# Substitutions in a minibinder for a PPOX class enzyme

The target is a PPOX class F420-dependent enzyme from Catellatospora, possibly a single domain of it, and the binder has 63 residues. All structures and outcomes here come from computation, not from experiments.

Target: MPILTEEDVALLNEPQLAHIAVTAFDGSPHVTAVWIDTDGEHIIFNTAKGRVKYDALVRDPRVGVSIVDRANDFRALWVKGTAELVEDGARAHIDKLSHKYLGKDYPFAKEGEERIIVRITPTAKLGQG

Starting design: SNEPKTMVFMTVQLGPGLWEARAIDEDDDDRMVAVRGKSKADAERKAEREIRRLIRAARRAAQ

Modelled complex:
């Protein structure tokens, strides 16, 4: 049963800022902003090997997601879910996200950097606006 | 050099006299800010200042 409604998918497809919570190695919460999208079923963002979020998710795949329409704080999505780390297509995906937010291919690529798709399966919707 | 590399990547008008600018650390895309201002230029100036402040604070904490 999909947890995401059509309204949730619409919000995820807009160039909003999402906040992702993960469990750091010391057990503390770690929260950062990300660019976000969806395939209609999963909540998806992009990171790179060696980042705090990547290392944390390798160890503990549990995530919290907060996204609030910047123009209407009564339009929001709060979920928890489980992350899968996908290498295939990750470079193309950060370019896709970059087109959504910057209007161009990702301009901050570093030599040797390995991009990673984080694909989140929602497991509970904690609230929405 | 150690100068922060940043970009204001989006500025939107949320209402009359209310703008939001969004900036990113070019060296760490986990570091973003969204800052409001009374005009486009005001919001962008504030976002640039805040992302630079955040980067410098993070560098001090890592020492």

The binder lays its strands against the target, with Met7, Phe9, Ile24 and Met32 covering a patch that includes target Trp35, Leu102 and Phe108. On one side, an acidic binder loop meets target Arg51, Lys53 and Arg115. On the other, Glu20, Arg22 and Arg36 gather around target Arg70.

Each candidate is compared with the parent sequence, the best design so far. Residues belong to the binder unless marked as the target's.

## L14F and D30E

Problem: Leu14, on the second strand, touches target Ala71. Loop residue Asp30 contacts target Thr32 and pairs with target Lys53. What do larger side chains do?

Solution: The candidate comes out ahead in the prediction and becomes the parent sequence. Phe14 adds packing against target Arg70, while Glu30 bridges target Arg51 and Lys53 and hydrogen-bonds to target Thr47. Extra reach may help at either position.

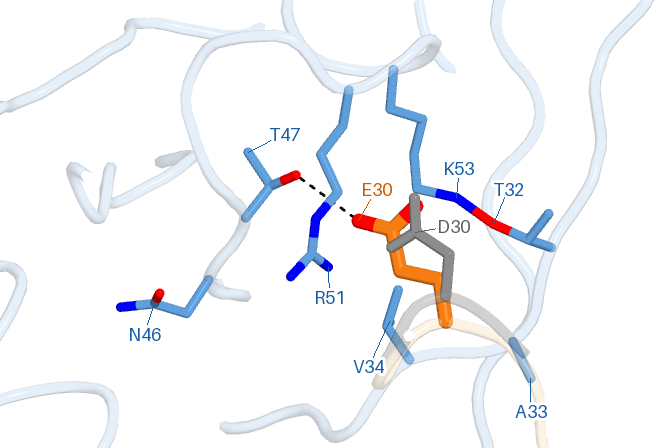
D30E near target Thr47, Arg51 and Lys53, with the old side chain gray, the new one orange and target residues blue. These views use one predicted model apiece and draw its polar contacts as dashes; some don't hold up in repeat predictions, and the text doesn't count them.

## D29W and R36S

Problem: Asp29, in the loop, forms salt bridges with target Arg51 and Arg115 and hydrogen-bonds to target Tyr106. Arg36, on the fourth strand, bonds to the backbone of target Arg70. How do tryptophan and serine compare?

Solution: The pair is predicted to impair binding severely, and no reliable pose emerges. Tryptophan cannot form salt bridges and serine is short, so either could be responsible.

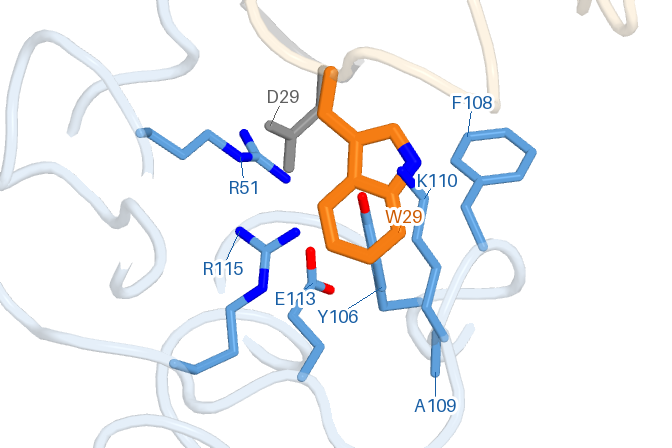
D29W overlaid on the parent's pose, near target Arg51, Tyr106 and Arg115.

## M10V and D29V

Problem: Loop residue Met10 rests on target Pro15 and Tyr101, and Asp29 pairs with target arginines. What happens with valine at both?

Solution: This candidate falls far behind in the prediction, and its placement is uncertain. Valine probably offers too little reach at one site, no counter-charge at the other, or both.

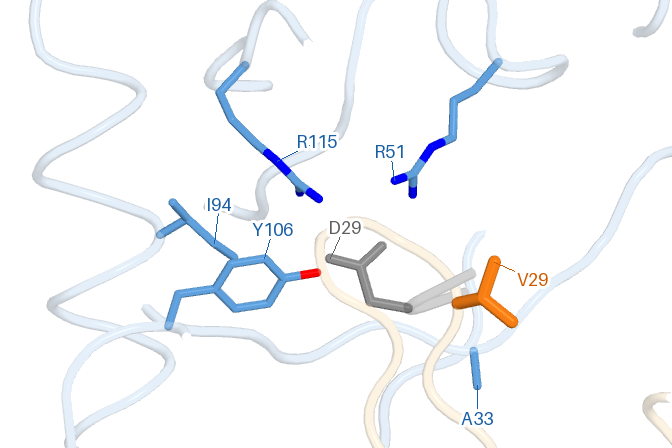
D29V overlaid on the parent's pose, near target Arg51 and Arg115.

## D29M and E30S

Problem: Asp29 and Glu30 together engage target Arg51, Lys53 and Arg115. How do neutral replacements fare?

Solution: They make a much poorer predicted binder, with no dependable pose. The target's basic cluster likely needs acidic partners here.

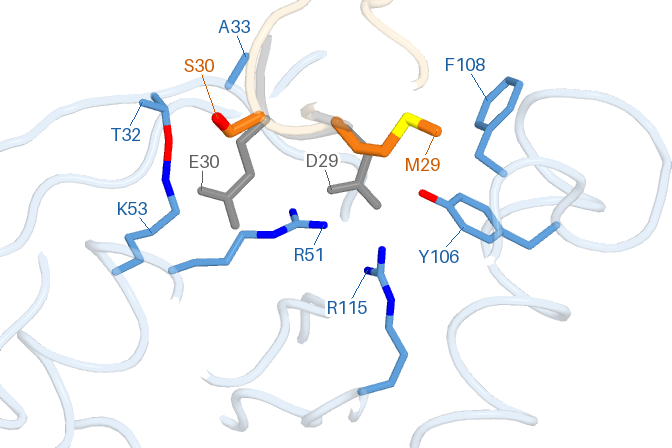
D29M and E30S overlaid on the parent's pose, near target Arg51, Lys53 and Arg115.

## D27Q and D29Y

Problem: Loop residue Asp27 makes a backbone hydrogen bond with target Lys110, and Asp29 sits against target Tyr106 and the arginines. What follows from glutamine and tyrosine?

Solution: Predicted binding is greatly impaired, and the pose is unreliable. Glutamine could still make a backbone bond, so suspicion falls on Asp29, although it is never replaced alone.

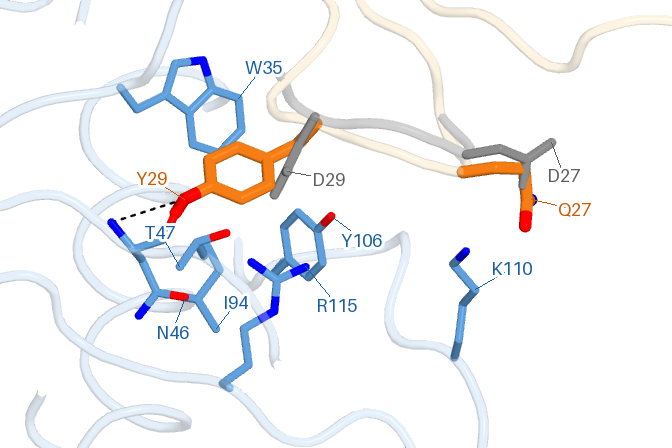
D29Y and D27Q near target Tyr106, Lys110 and Arg115.

## M7V and A34W

Problem: Met7, on the first strand, packs against target Leu102 and Phe108. Ala34, on the fourth, grazes target Leu17 and Arg70. What if one shrinks and the other grows?

Solution: The candidate comes out far behind in the prediction, without a credible placement. Valine may fall short of the hydrophobic patch, or tryptophan may crowd the interface.

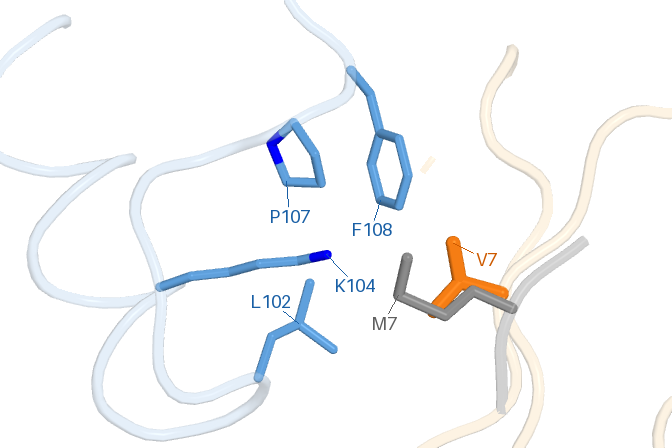
M7V near target Leu102 and Phe108.

## R22V and E26Y

Problem: Arg22, on the third strand, bonds to the backbone of target Pro15 and lies against the like-charged target Arg70. Loop residue Glu26 touches target Phe108. How do valine and tyrosine perform?

Solution: A much poorer predicted binder results. With no trustworthy pose, contacts cannot show which substitution is responsible.

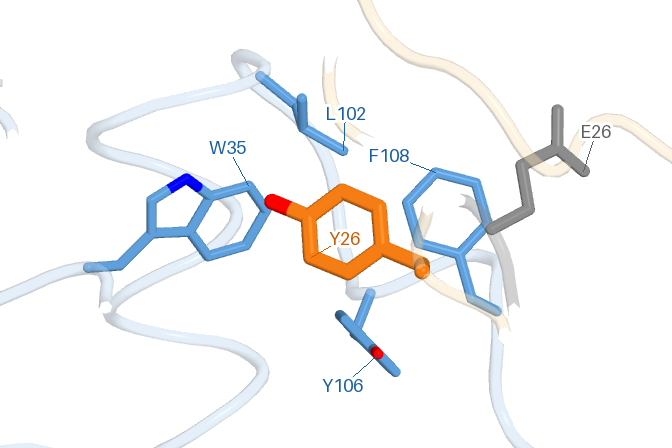
E26Y overlaid on the parent's pose, near target Tyr106 and Phe108.

## R22I, I24M and D27N

Problem: Arg22 adjoins target Arg70, its strand neighbor Ile24 covers target Trp35 and Phe108, and Asp27 bonds to target Lys110. What do these substitutions do together?

Solution: They are predicted to improve binding, and all three enter the parent sequence. Ile22 packs on target Leu17 and Arg70, while Met24 and Asn27 keep their predecessors' contacts. Met10 and Glu20 gain backbone hydrogen bonds with target Arg70, though Asp29 loses its hydrogen bond to target Tyr106. Relief of charge repulsion plausibly contributes, provided the replacement also fits.

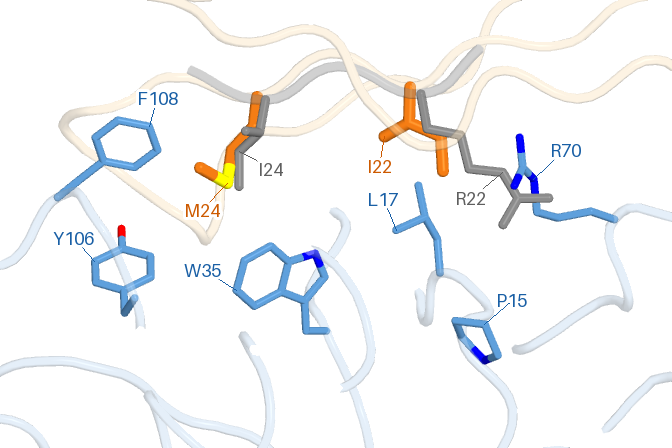
R22I and I24M near target Leu17, Trp35, Arg70 and Phe108.

## E30G and R31E

Problem: Glu30 now contacts target Thr32, Val34, Thr47, Arg51 and Lys53. Arg31, on the fourth strand, only brushes target Ala33. Can the acid move one position along?

Solution: This candidate lands far behind in the prediction. Neither new residue holds a stable contact, the binder shifts, and Met7 and Phe9 leave target Leu102. Glu30 probably anchors the pose.

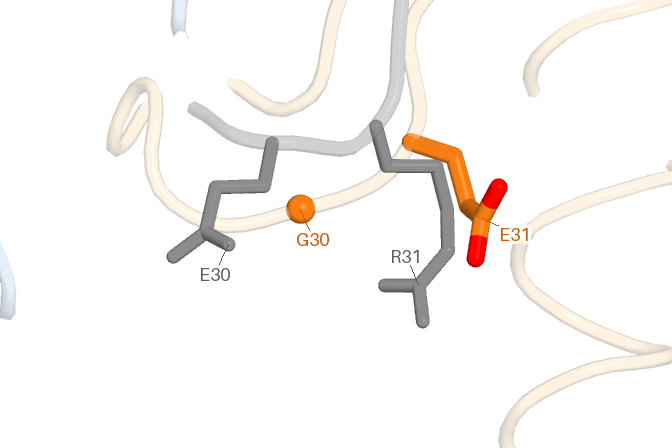
E30G and R31E, with the parent overlaid on the candidate's pose and no target residue near enough to draw.

## E20D and I22V

Problem: On the third strand, Glu20 makes a salt bridge and a backbone hydrogen bond with target Arg70, and Ile22 touches target Leu17 and Arg70. What does trimming a carbon from each do?

Solution: It gives a poorer predicted binder. Asp20 retains the salt bridge but not the backbone bond, and Val22 reaches only target Leu17. A looser fit around target Arg70 is the likely cost.

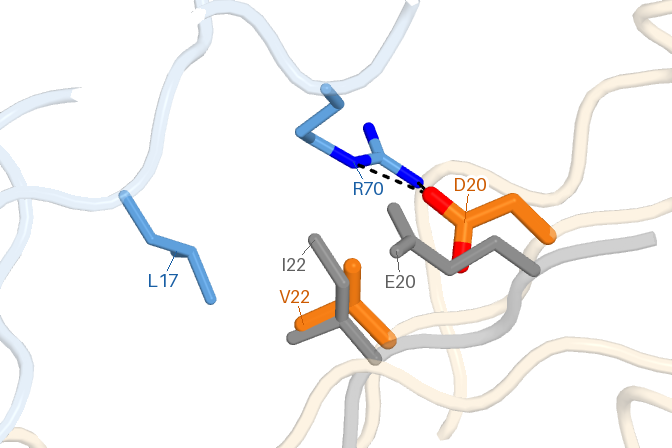
I22V and E20D near target Leu17 and Arg70.

## A34V, D42E and L54A

Problem: Ala34 lies just within reach of target Leu17, while helix residues Asp42 and Leu54 make no lasting target contact. Do substitutions here matter?

Solution: The candidate comes out behind in the prediction. The new residues add no contacts, Glu20 loses its backbone bond, and Glu30 loses some packing. An indirect effect through the binder's fold is possible.

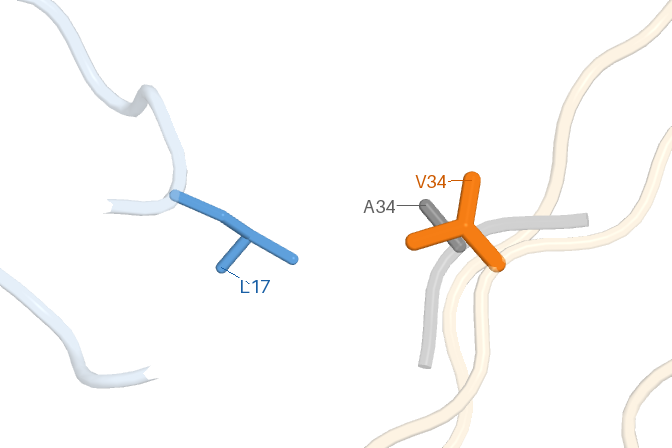
A34V near target Leu17.

## G37A and S39T

Problem: Gly37, on the fourth strand, and Ser39, in the following loop, have no regular contact with the target. What does an added methyl group on each do?

Solution: The pair is predicted to impair binding. Neither new residue engages the target, yet Met10 and Glu20 lose their backbone bonds with target Arg70. The added bulk may nudge the sheet.

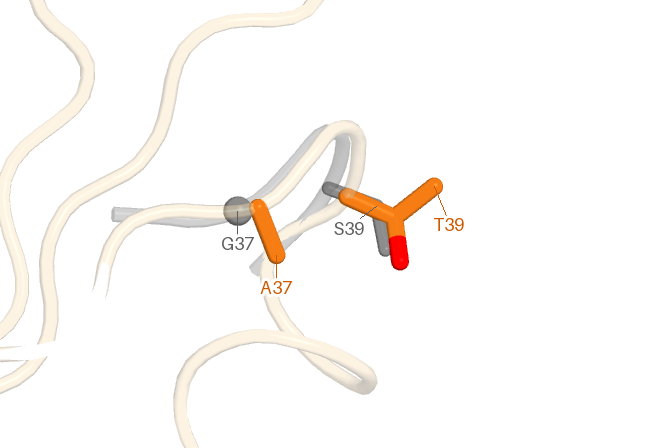
G37A and S39T, with no target residue near enough to draw.

## F9S, M10R and E30I

Problem: Phe9, on the first strand, covers target Trp35 and Leu102. Met10 touches target Pro15, Arg70 and Tyr101, and Glu30 pairs with target Arg51 and Lys53. What if polar and nonpolar roles are exchanged?

Solution: The result is a far poorer predicted binder whose pose is unresolved. Lost aromatic packing, a positive charge near target Arg70 and lost salt bridges could each contribute.

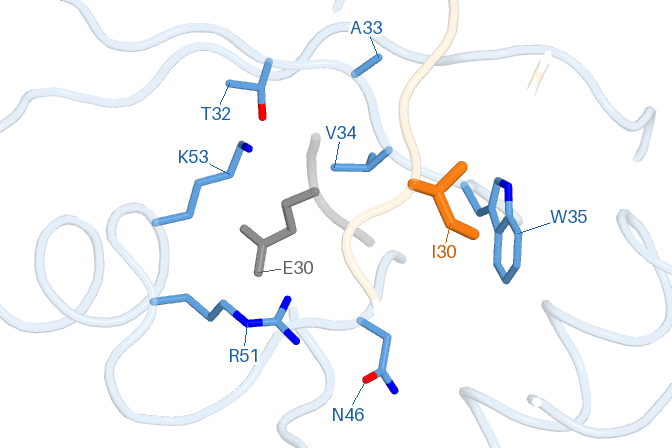
E30I overlaid on the parent's pose, near target Val34, Arg51 and Lys53.

## A21R and I22L

Problem: Ala21, on the third strand, skims target Arg70, and Ile22 packs against target Leu17 and Arg70. How do arginine and leucine compare?

Solution: The prediction puts this candidate far behind. Arg21 finds no steady partner and Leu22 keeps the same neighbors, but Glu20's backbone bond and some loop packing disappear. Added charge or altered branching may disturb the strand.

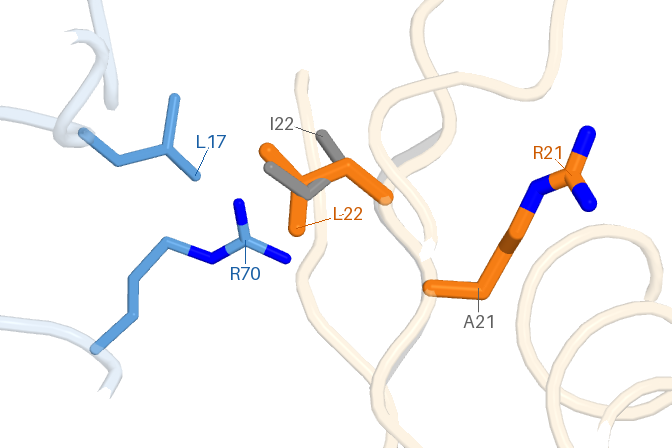
I22L and A21R near target Leu17 and Arg70.

## V8I and E30D

Problem: Val8, on the first strand, has no consistent target contact, while Glu30 spans target Arg51 and Lys53. How do these conservative substitutions fare?

Solution: They are predicted to impair binding sharply. Ile8 adds no contact. Asp30 keeps target Thr47 and Lys53 but loses target Thr32, Val34 and Arg51, and the backbone bonds from Met10 and Glu20 vanish. As the first candidate also suggests, length seems to matter alongside charge.

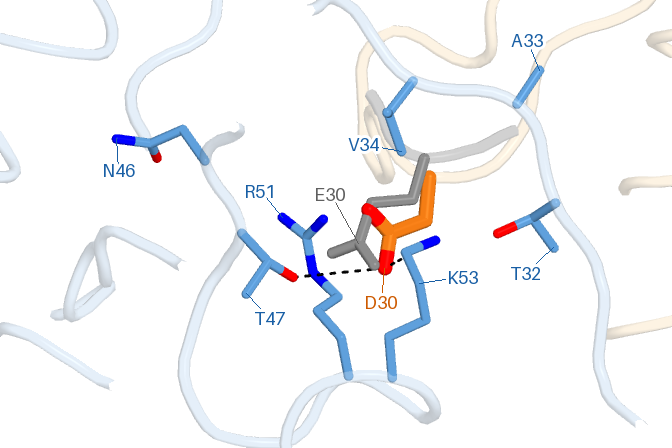
E30D near target Thr47, Arg51 and Lys53.

## I22L and R36E

Problem: Ile22 lies against target Leu17 and Arg70, and Arg36 bonds to the backbone of target Arg70. What does a charge reversal do alongside leucine?

Solution: This is a much poorer predicted binder. Leu22 keeps its packing partners, but Glu36 makes no lasting contact, and Met10 and Glu20 lose their backbone bonds. Glutamate cannot donate arginine's hydrogen bond, which may outweigh any charge attraction. Leucine, shared with an earlier setback, is also suspect.

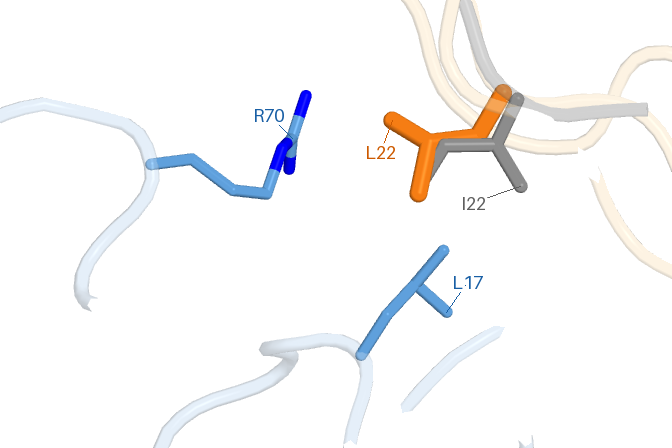
I22L near target Leu17 and Arg70.

## T6F and V12T

Problem: Thr6, on the first strand, makes no steady target contact. Val12, on the second, just reaches target Arg70. What do phenylalanine and threonine bring?

Solution: The candidate comes out ahead in the prediction and becomes the parent sequence. Thr12 hydrogen-bonds to target Arg70, although Glu20's backbone bond is lost. A hydroxyl on a valine-sized side chain plausibly suits the arginine. Phe6 gains no contact, but an indirect contribution remains possible.

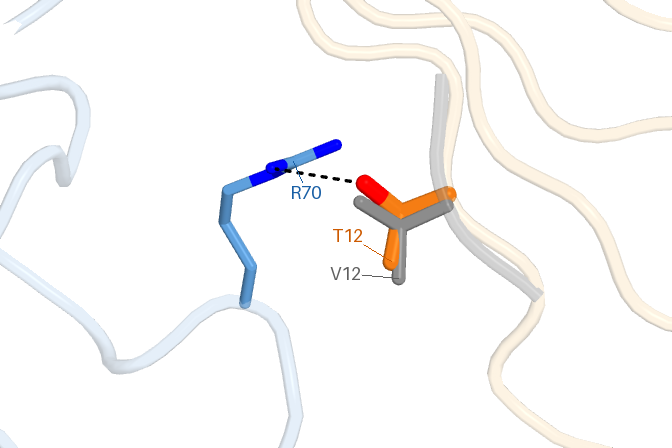
V12T near target Arg70.

## E26L and E30Q

Problem: Glu26 rests on target Phe108, and Glu30 forms salt bridges with target Arg51 and Lys53. What happens when both become neutral?

Solution: Binding is predicted to be greatly impaired. Leu26 still touches target Phe108, and Gln30 hydrogen-bonds to target Thr47 and the backbone of target Asn46, but its salt bridges are gone. Lost charge at position 30 is the likeliest cause, though Leu26 may contribute.

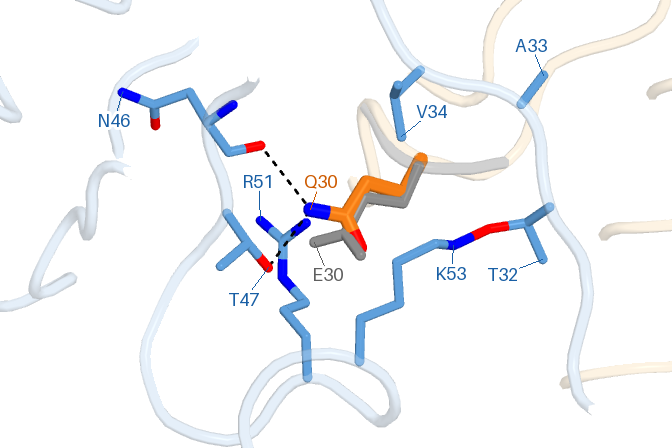
E30Q near target Asn46, Thr47, Arg51 and Lys53.

## The resulting design

The best design carries T6F, V12T, L14F, R22I, I24M, D27N and D30E. It is a far better predicted binder than the start, and its interface is modelled with confidence.

Final design: SNEPKFMVFMTTQFGPGLWEAIAMDENDDERMVAVRGKSKADAERKAEREIRRLIRAARRAAQ

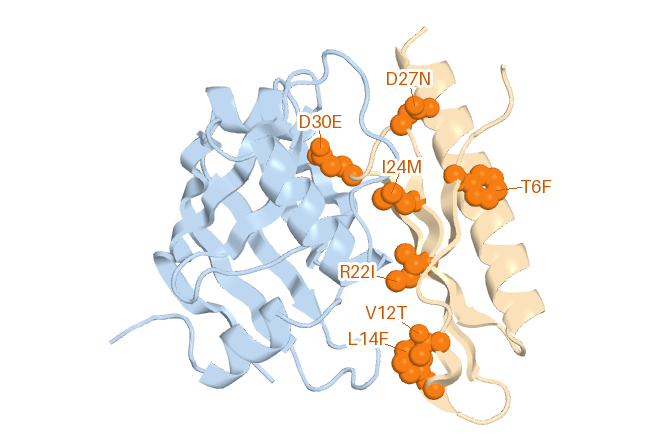
The final complex, with the target pale blue, the binder pale orange and side chains that differ from the start as orange spheres.

## What the target wants from a binder

Because substitutions come in groups, each preference is an inference. Facing target Arg51, Lys53 and Arg115, the predictions favor an acidic loop, with aspartate at 29 and the longer glutamate at 30. Over the patch around target Trp35, Leu102 and Phe108, they favor substantial hydrophobic side chains: Met7, Phe9, Met24 and Met32.

Around target Arg70, they favor packing from Met10, Phe14 and Ile22, a salt bridge from Glu20, and hydrogen bonds from Thr12 and Arg36.

The predictions argue against neutralizing positions 29 and 30, shortening the acids at 20 and 30, replacing Arg36, or exchanging Ile22 for valine or leucine. Even small changes away from the interface, such as those at Gly37 and Ser39, can impair predicted binding.